# Design review: a nanobody against an Ig-like domain-containing protein

Target, an Ig-like domain-containing protein: MATASNEFKLIRPSDGERYNRSAVTLSCRLSPEISAVNMEIRWFKGTDCVCVYKDRHVTEGRGYEGRVSLFTQELERGNVSLQLRDCTRSDEGHYLCQVTDGDRTEEITVEMICKCS

Starting nanobody: DVQLVESGGGLVQPGGSLRLSCAASGFTSDIIIMSWFRQAPGKEREFIGAISVSLGKPYYAVSEKGRFTISRDNSKNTLYLQMNSLRPEDTAVYYCAALALYEEGGRFPGEAYWGQGTLVTVSS

The site lay mostly on the target's strands, where hydrophobic Phe44 and Leu96 sat among charged residues such as Arg42 and Glu107, beside the Gly46–Thr47 loop. Numbering is sequential along each chain and follows no antibody scheme.

All structures and binding effects here were computed, not measured. Each design was built on and compared with the template, the best design up to that point.

## Ala97 to Tyr

Ala97 to Tyr was predicted to impair binding severely. This CDR3 alanine had only grazed target Thr47. A rigid ring may fit poorly there, but the variant had no reliable pose to confirm it.

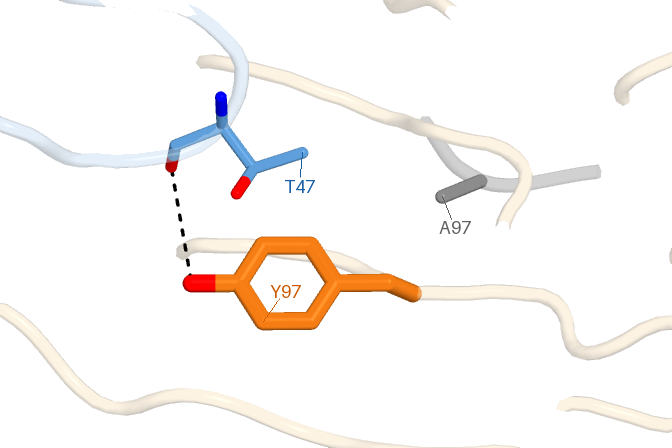
Ala97 to Tyr beside target Thr47, with the old side chain gray, the new one orange and target residues blue. The close-ups each come from a single predicted structure, whose polar contacts are dashed; the description keeps to bonds found in a majority of the models.

## Ser35 to His, Leu99 to Ser

The design carrying Ser35 to His and Leu99 to Ser was predicted to fall far below the template. CDR1's Ser35 had brushed target Thr47, while CDR3's Leu99 had rested against target Phe44. No dependable pose emerged; lost hydrophobic packing or crowding by histidine could have been responsible.

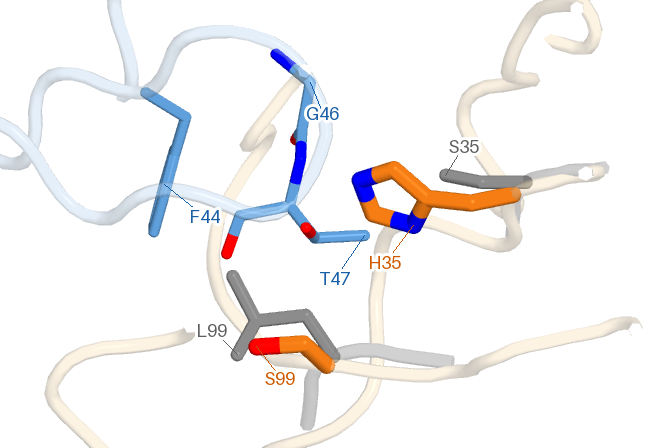
Leu99 to Ser and Ser35 to His, overlaid on the template's pose near target Phe44 and Thr47.

## Ser54 to Asp, Leu99 to Glu

With Ser54 to Asp and Leu99 to Glu, the modelled interaction was greatly weakened. The pose was uncertain, but both charges looked unfavorable: CDR2's Ser54 had bordered acidic target Glu107, and glutamate is a poor substitute for leucine against target Phe44.

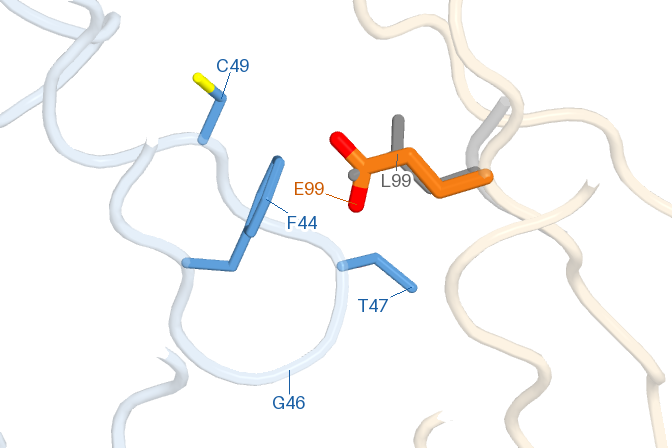
Leu99 to Glu, overlaid on the template's pose near target Phe44, Thr47 and Cys49.

## Ser52 to Leu, Arg107 to Asn

Ser52 to Leu with Arg107 to Asn impaired predicted binding. CDR2's Ser52 had hydrogen-bonded to target Glu107, which a leucine side chain cannot do, and CDR3's Arg107 had lain against target His57. The variant could not be placed reliably, and neither edit was isolated.

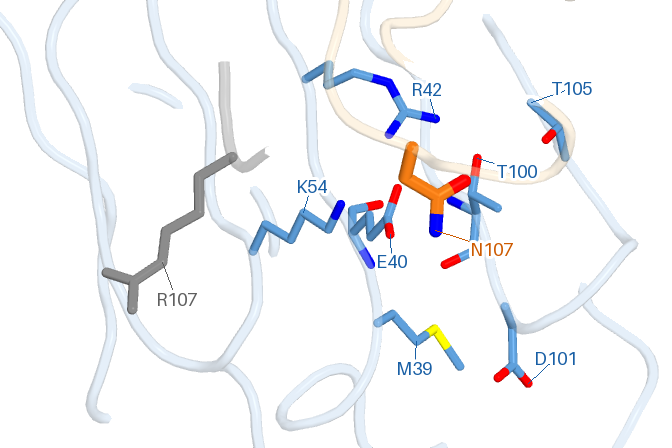
Arg107 to Asn, overlaid on the template's pose with target Glu40, Arg42 and Lys54.

## Leu55 to Lys, Ala97 to Gln

The binder carrying Leu55 to Lys and Ala97 to Gln was predicted to underperform the template by a wide margin. Lysine may have disturbed CDR2's packing against target Glu107 despite its complementary charge, or glutamine may have fitted poorly beside target Thr47. No trustworthy pose settled the question.

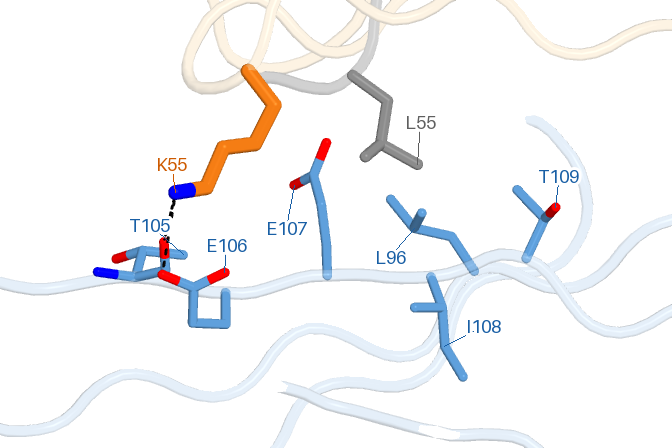
Leu55 to Lys near target Thr105, Glu106 and Glu107.

## Ile33 to Phe

In the Ile33 to Phe variant, the computed interaction was weakened. This CDR1 isoleucine had nestled against target Phe44 and Leu96. The new pose was unresolved, but since both side chains are hydrophobic, shape probably mattered.

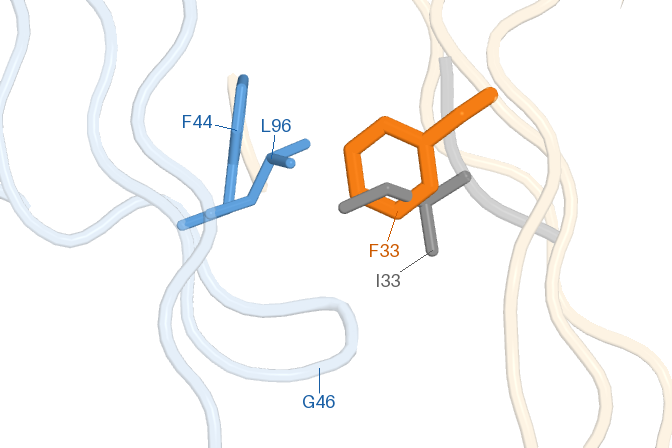
Ile33 to Phe near target Phe44, Gly46 and Leu96.

## Glu104 to Arg, Arg107 to Gly

Glu104 to Arg with Arg107 to Gly made little difference to predicted binding. CDR3 position 104 had no stable contact either way. Gly107 traded arginine's packing against target His57 for a backbone hydrogen bond to target Arg42, which binder Leu101 stopped contacting. Arg107 thus seemed dispensable, casting suspicion on the earlier Ser52 edit.

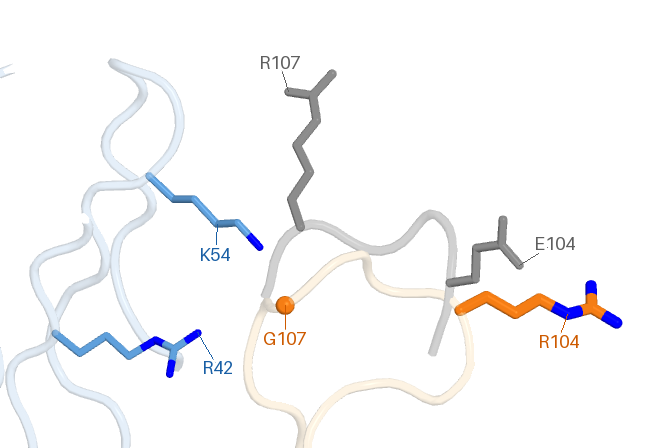
Arg107 to Gly and Glu104 to Arg with target Arg42 and Lys54, the template overlaid on the new pose.

## Ile32 to Pro, Ser54 to Ala

The design carrying Ile32 to Pro and Ser54 to Ala was predicted to far outperform the template, and replaced it. Pro32 kept CDR1 against target Phe44, while position 54's light contact shifted from target Glu107 to Gln98 and Thr105. Binder Asp30 gained a salt bridge to target Arg42, and binder Phe108 reached target Arg62 and Glu65. Proline may have stiffened its loop favorably, though either edit could have contributed.

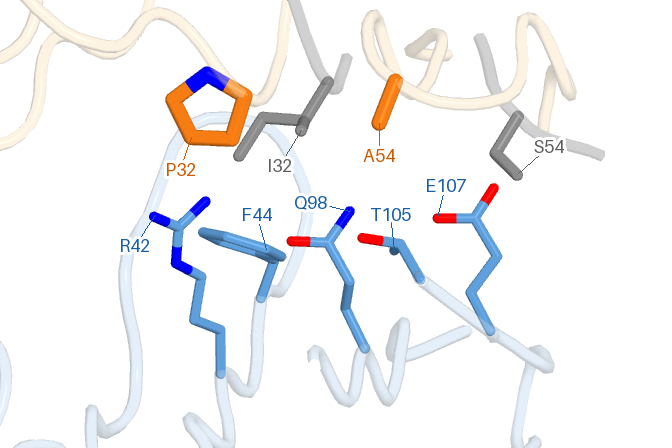
Ile32 to Pro and Ser54 to Ala near target Arg42, Phe44, Gln98 and Thr105.

## Pro32 to Glu, Ala50 to Leu, Ala97 to Lys

With Pro32 to Glu, Ala50 to Leu and Ala97 to Lys, the predicted interaction was preserved. Glu32 stayed against target Phe44 and took over binder Asp30's salt bridge to target Arg42. CDR2's Leu50 met target Gly46, and Lys97 paired with target Asp48, so a long, flexible side chain could fit there. Framework Phe37 and Phe47 lost contact with the target's Gly46–Thr47 loop, perhaps offsetting the gains.

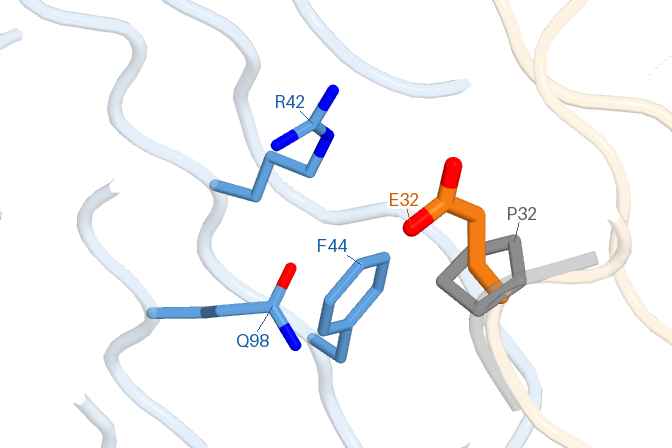
Pro32 to Glu near target Arg42, Phe44 and Gln98.

## Lys57 to Thr

Lys57 to Thr was predicted to improve binding and was carried forward. The CDR2 lysine had only skimmed target Glu107. Threonine packed against target Leu96 and Glu107, with side-chain and backbone hydrogen bonds to the latter. Binder Tyr59 gained target His94, although binder Phe108 left target Arg62 and Glu65. A short hydroxyl side chain apparently suited this strand better than a long, charged one.

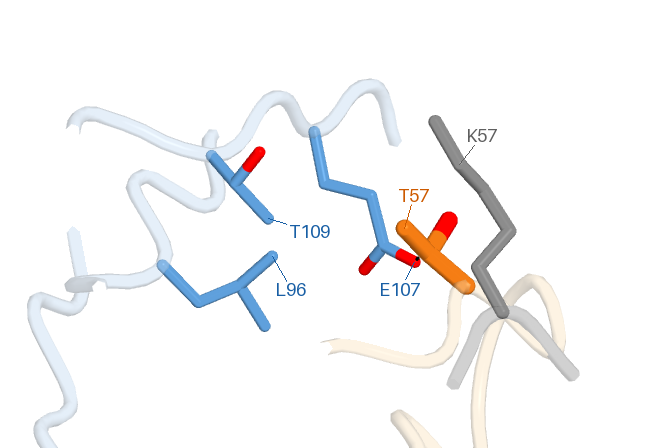
Lys57 to Thr near target Leu96, Glu107 and Thr109.

## Ile33 to His, Leu99 to Pro, Phe108 to Thr

The binder carrying Ile33 to His, Leu99 to Pro and Phe108 to Thr was predicted to trail the template badly. Ile33 and Leu99 had covered target Phe44, and CDR3's Phe108 had rested on target Val52 and Thr59. Disrupting so much hydrophobic packing may explain why no credible pose remained.

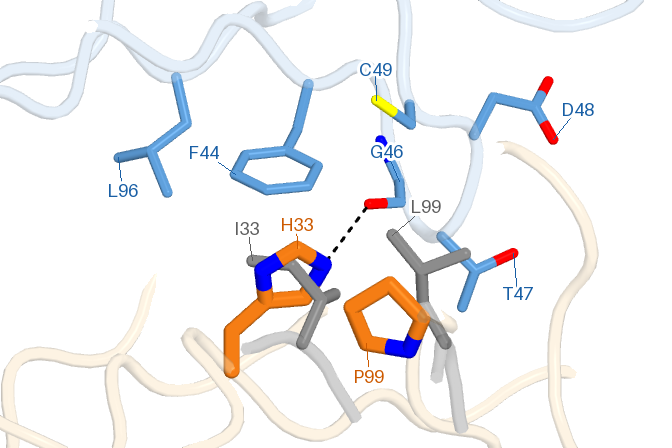
Ile33 to His and Leu99 to Pro near target Phe44, Thr47 and Cys49.

## Ile33 to Asp, Tyr59 to Glu

With Ile33 to Asp and Tyr59 to Glu, the modelled interaction was sharply weakened. Ile33 had contacted target Phe44; CDR2's Tyr59 had spanned target His94, Leu96 and Thr109 and hydrogen-bonded to the Gly46 backbone. The new pose was uncertain, but burying carboxylates there would likely be costly.

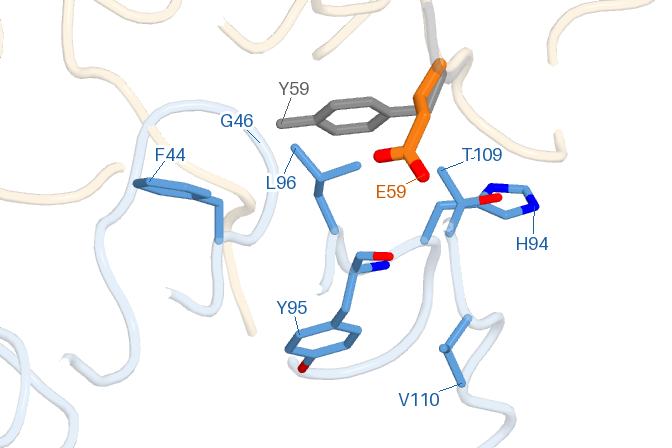
Tyr59 to Glu, overlaid on the template's pose near target Gly46, His94, Leu96 and Thr109.

## Pro109 to Tyr

Pro109 to Tyr left predicted binding essentially unchanged. The CDR3 proline had leaned on target Gly61, whereas tyrosine found no lasting partner. New contacts from binder Phe108 to target Lys54 and Thr59 may have compensated, although binder Glu103 approached the like-charged target Asp55.

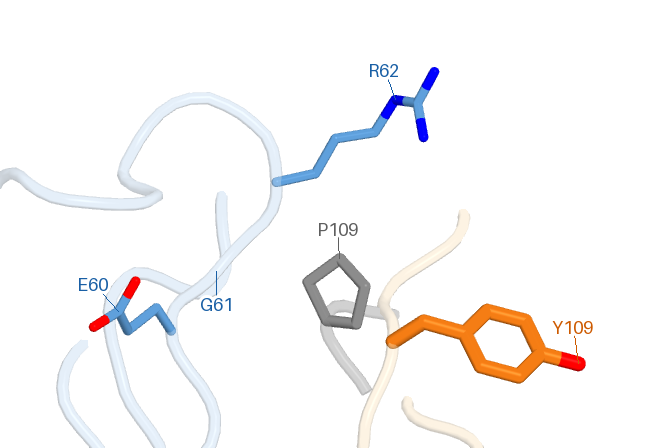
Pro109 to Tyr with target Glu60, Gly61 and Arg62.

## Pro58 to Thr, Gly110 to Ser, Ala112 to Val

The design carrying Pro58 to Thr, Gly110 to Ser and Ala112 to Val was predicted to outperform the template, and all three edits were kept. In CDR3, the larger Val112 turned a glancing contact with target Thr47 into packing, and Phe108 gained target Lys54. Ser110 only brushed target Cys49 and Arg62, as CDR2's Thr58 did target Thr109. Closer CDR3 packing was a plausible cause, but no edit was tested alone.

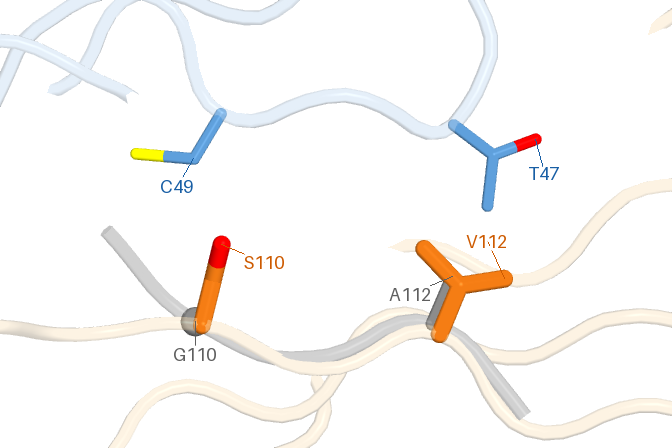
Gly110 to Ser and Ala112 to Val near target Thr47 and Cys49.

## Ala54 to Tyr, Thr57 to Asn, Tyr59 to Asn

With Ala54 to Tyr, Thr57 to Asn and Tyr59 to Asn, the computed interaction was weakened. Both asparagines made hydrogen bonds, but neither kept the packing against target Leu96, and backbone hydrogen bonds with target Glu107 and Gly46 disappeared. These losses apparently outweighed Tyr54's new hydrogen bond to target Arg42 and packing against target Gln98 and Thr105.

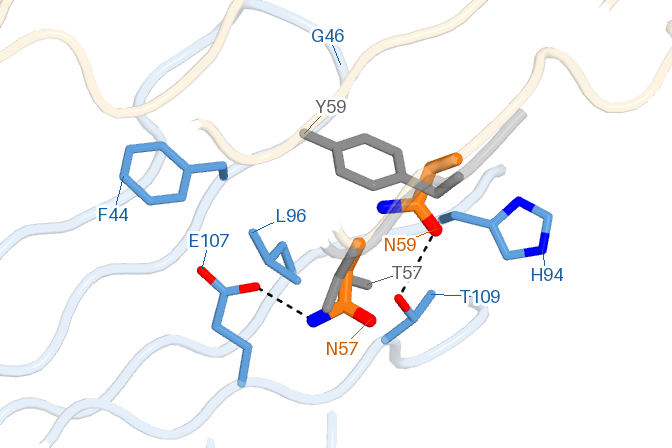
Tyr59 to Asn and Thr57 to Asn near target Gly46, Leu96, Glu107 and Thr109.

## Leu55 to Ile

Leu55 to Ile was predicted to have little effect on binding. Both isomers lay along target Thr105, Glu106 and Glu107, suggesting that either shape sufficed, although binder Thr57 lost its backbone hydrogen bond to target Glu107.

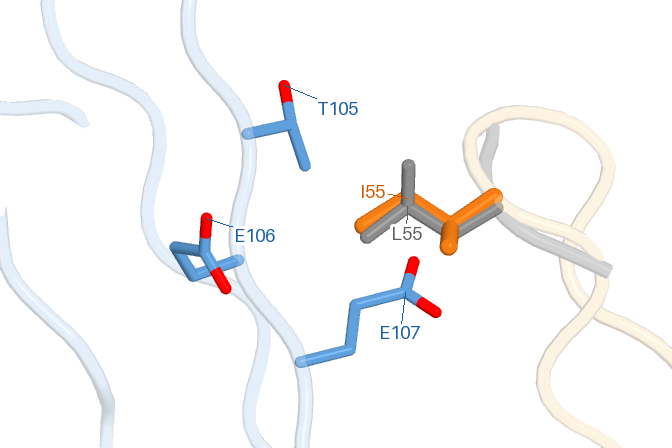
Leu55 to Ile beside target Thr105, Glu106 and Glu107.

## Thr57 to Ser, Arg107 to Lys, Pro109 to Val

The binder carrying Thr57 to Ser, Arg107 to Lys and Pro109 to Val was predicted to match the template. Ser57 lost target Leu96 but kept the hydrogen bonds to target Glu107, suggesting that the hydroxyl mattered more than the methyl. Both CDR3 positions remained peripheral, and binder Tyr60 gained a backbone hydrogen bond to target His94.

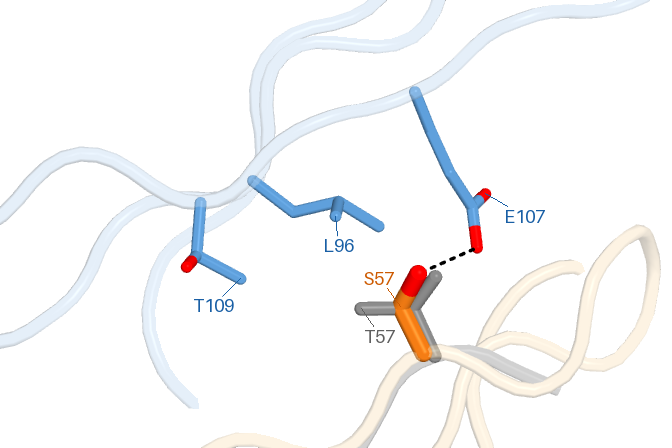
Thr57 to Ser near target Leu96, Glu107 and Thr109.

## Pro32 to Met, Tyr59 to Phe, Gly106 to Asp

With Pro32 to Met, Tyr59 to Phe and Gly106 to Asp, the modelled interaction was maintained. Phe59 kept tyrosine's packing without the hydrogen bond to target Gly46, so the ring seemed the important part. Met32 contacted target Arg42 and Phe44, and CDR3's Asp106 met target His57. Binder Asp30 lost its salt bridge, and binder Phe108 its packing against target Thr59.

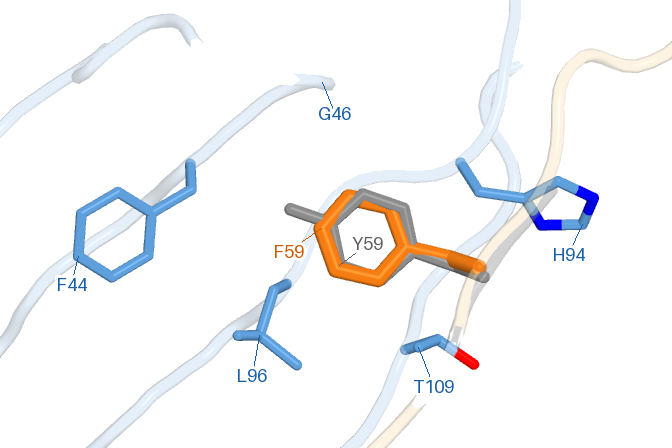
Tyr59 to Phe near target Gly46, His94, Leu96 and Thr109.

## The resulting design and the target's preferences

The best design overall: DVQLVESGGGLVQPGGSLRLSCAASGFTSDIPIMSWFRQAPGKEREFIGAISVALGTTYYAVSEKGRFTISRDNSKNTLYLQMNSLRPEDTAVYYCAALALYEEGGRFPSEVYWGQGTLVTVSS

It combined Ile32 to Pro, Ser54 to Ala, Lys57 to Thr, Pro58 to Thr, Gly110 to Ser and Ala112 to Val, and was predicted to bind far better than the start.

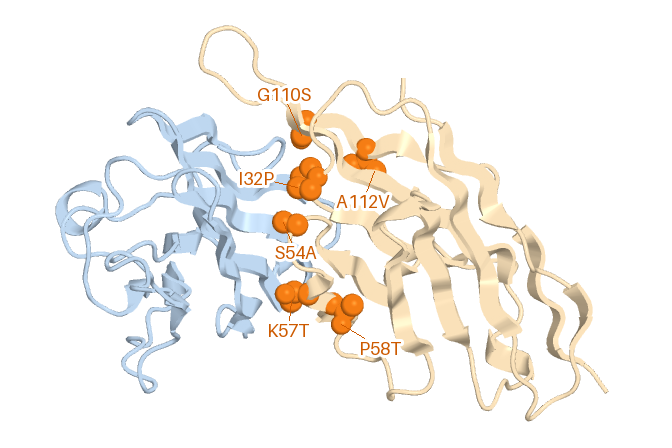
The final complex, with the target pale blue, the binder pale orange and side chains differing from the start as orange spheres.

The predictions favored hydrophobic cover for target Phe44, supplied by binder Pro32, Ile33, Leu99 and Leu101, with Val112 against target Thr47 and Phe108 against target Val52. In CDR2, they favored small hydroxyl side chains at 52 and 57 for target Glu107, a branched aliphatic residue at 55, and an aromatic ring at 59 over target His94 and Leu96. Binder positions 32, 104, 106, 107 and 109 tolerated some variety.

The predictions argued against aromatic rings at binder positions 33 and 97. They also disfavored polar or charged replacements at 33, 59 and 99, and proline at 99, although that evidence came only from combined edits.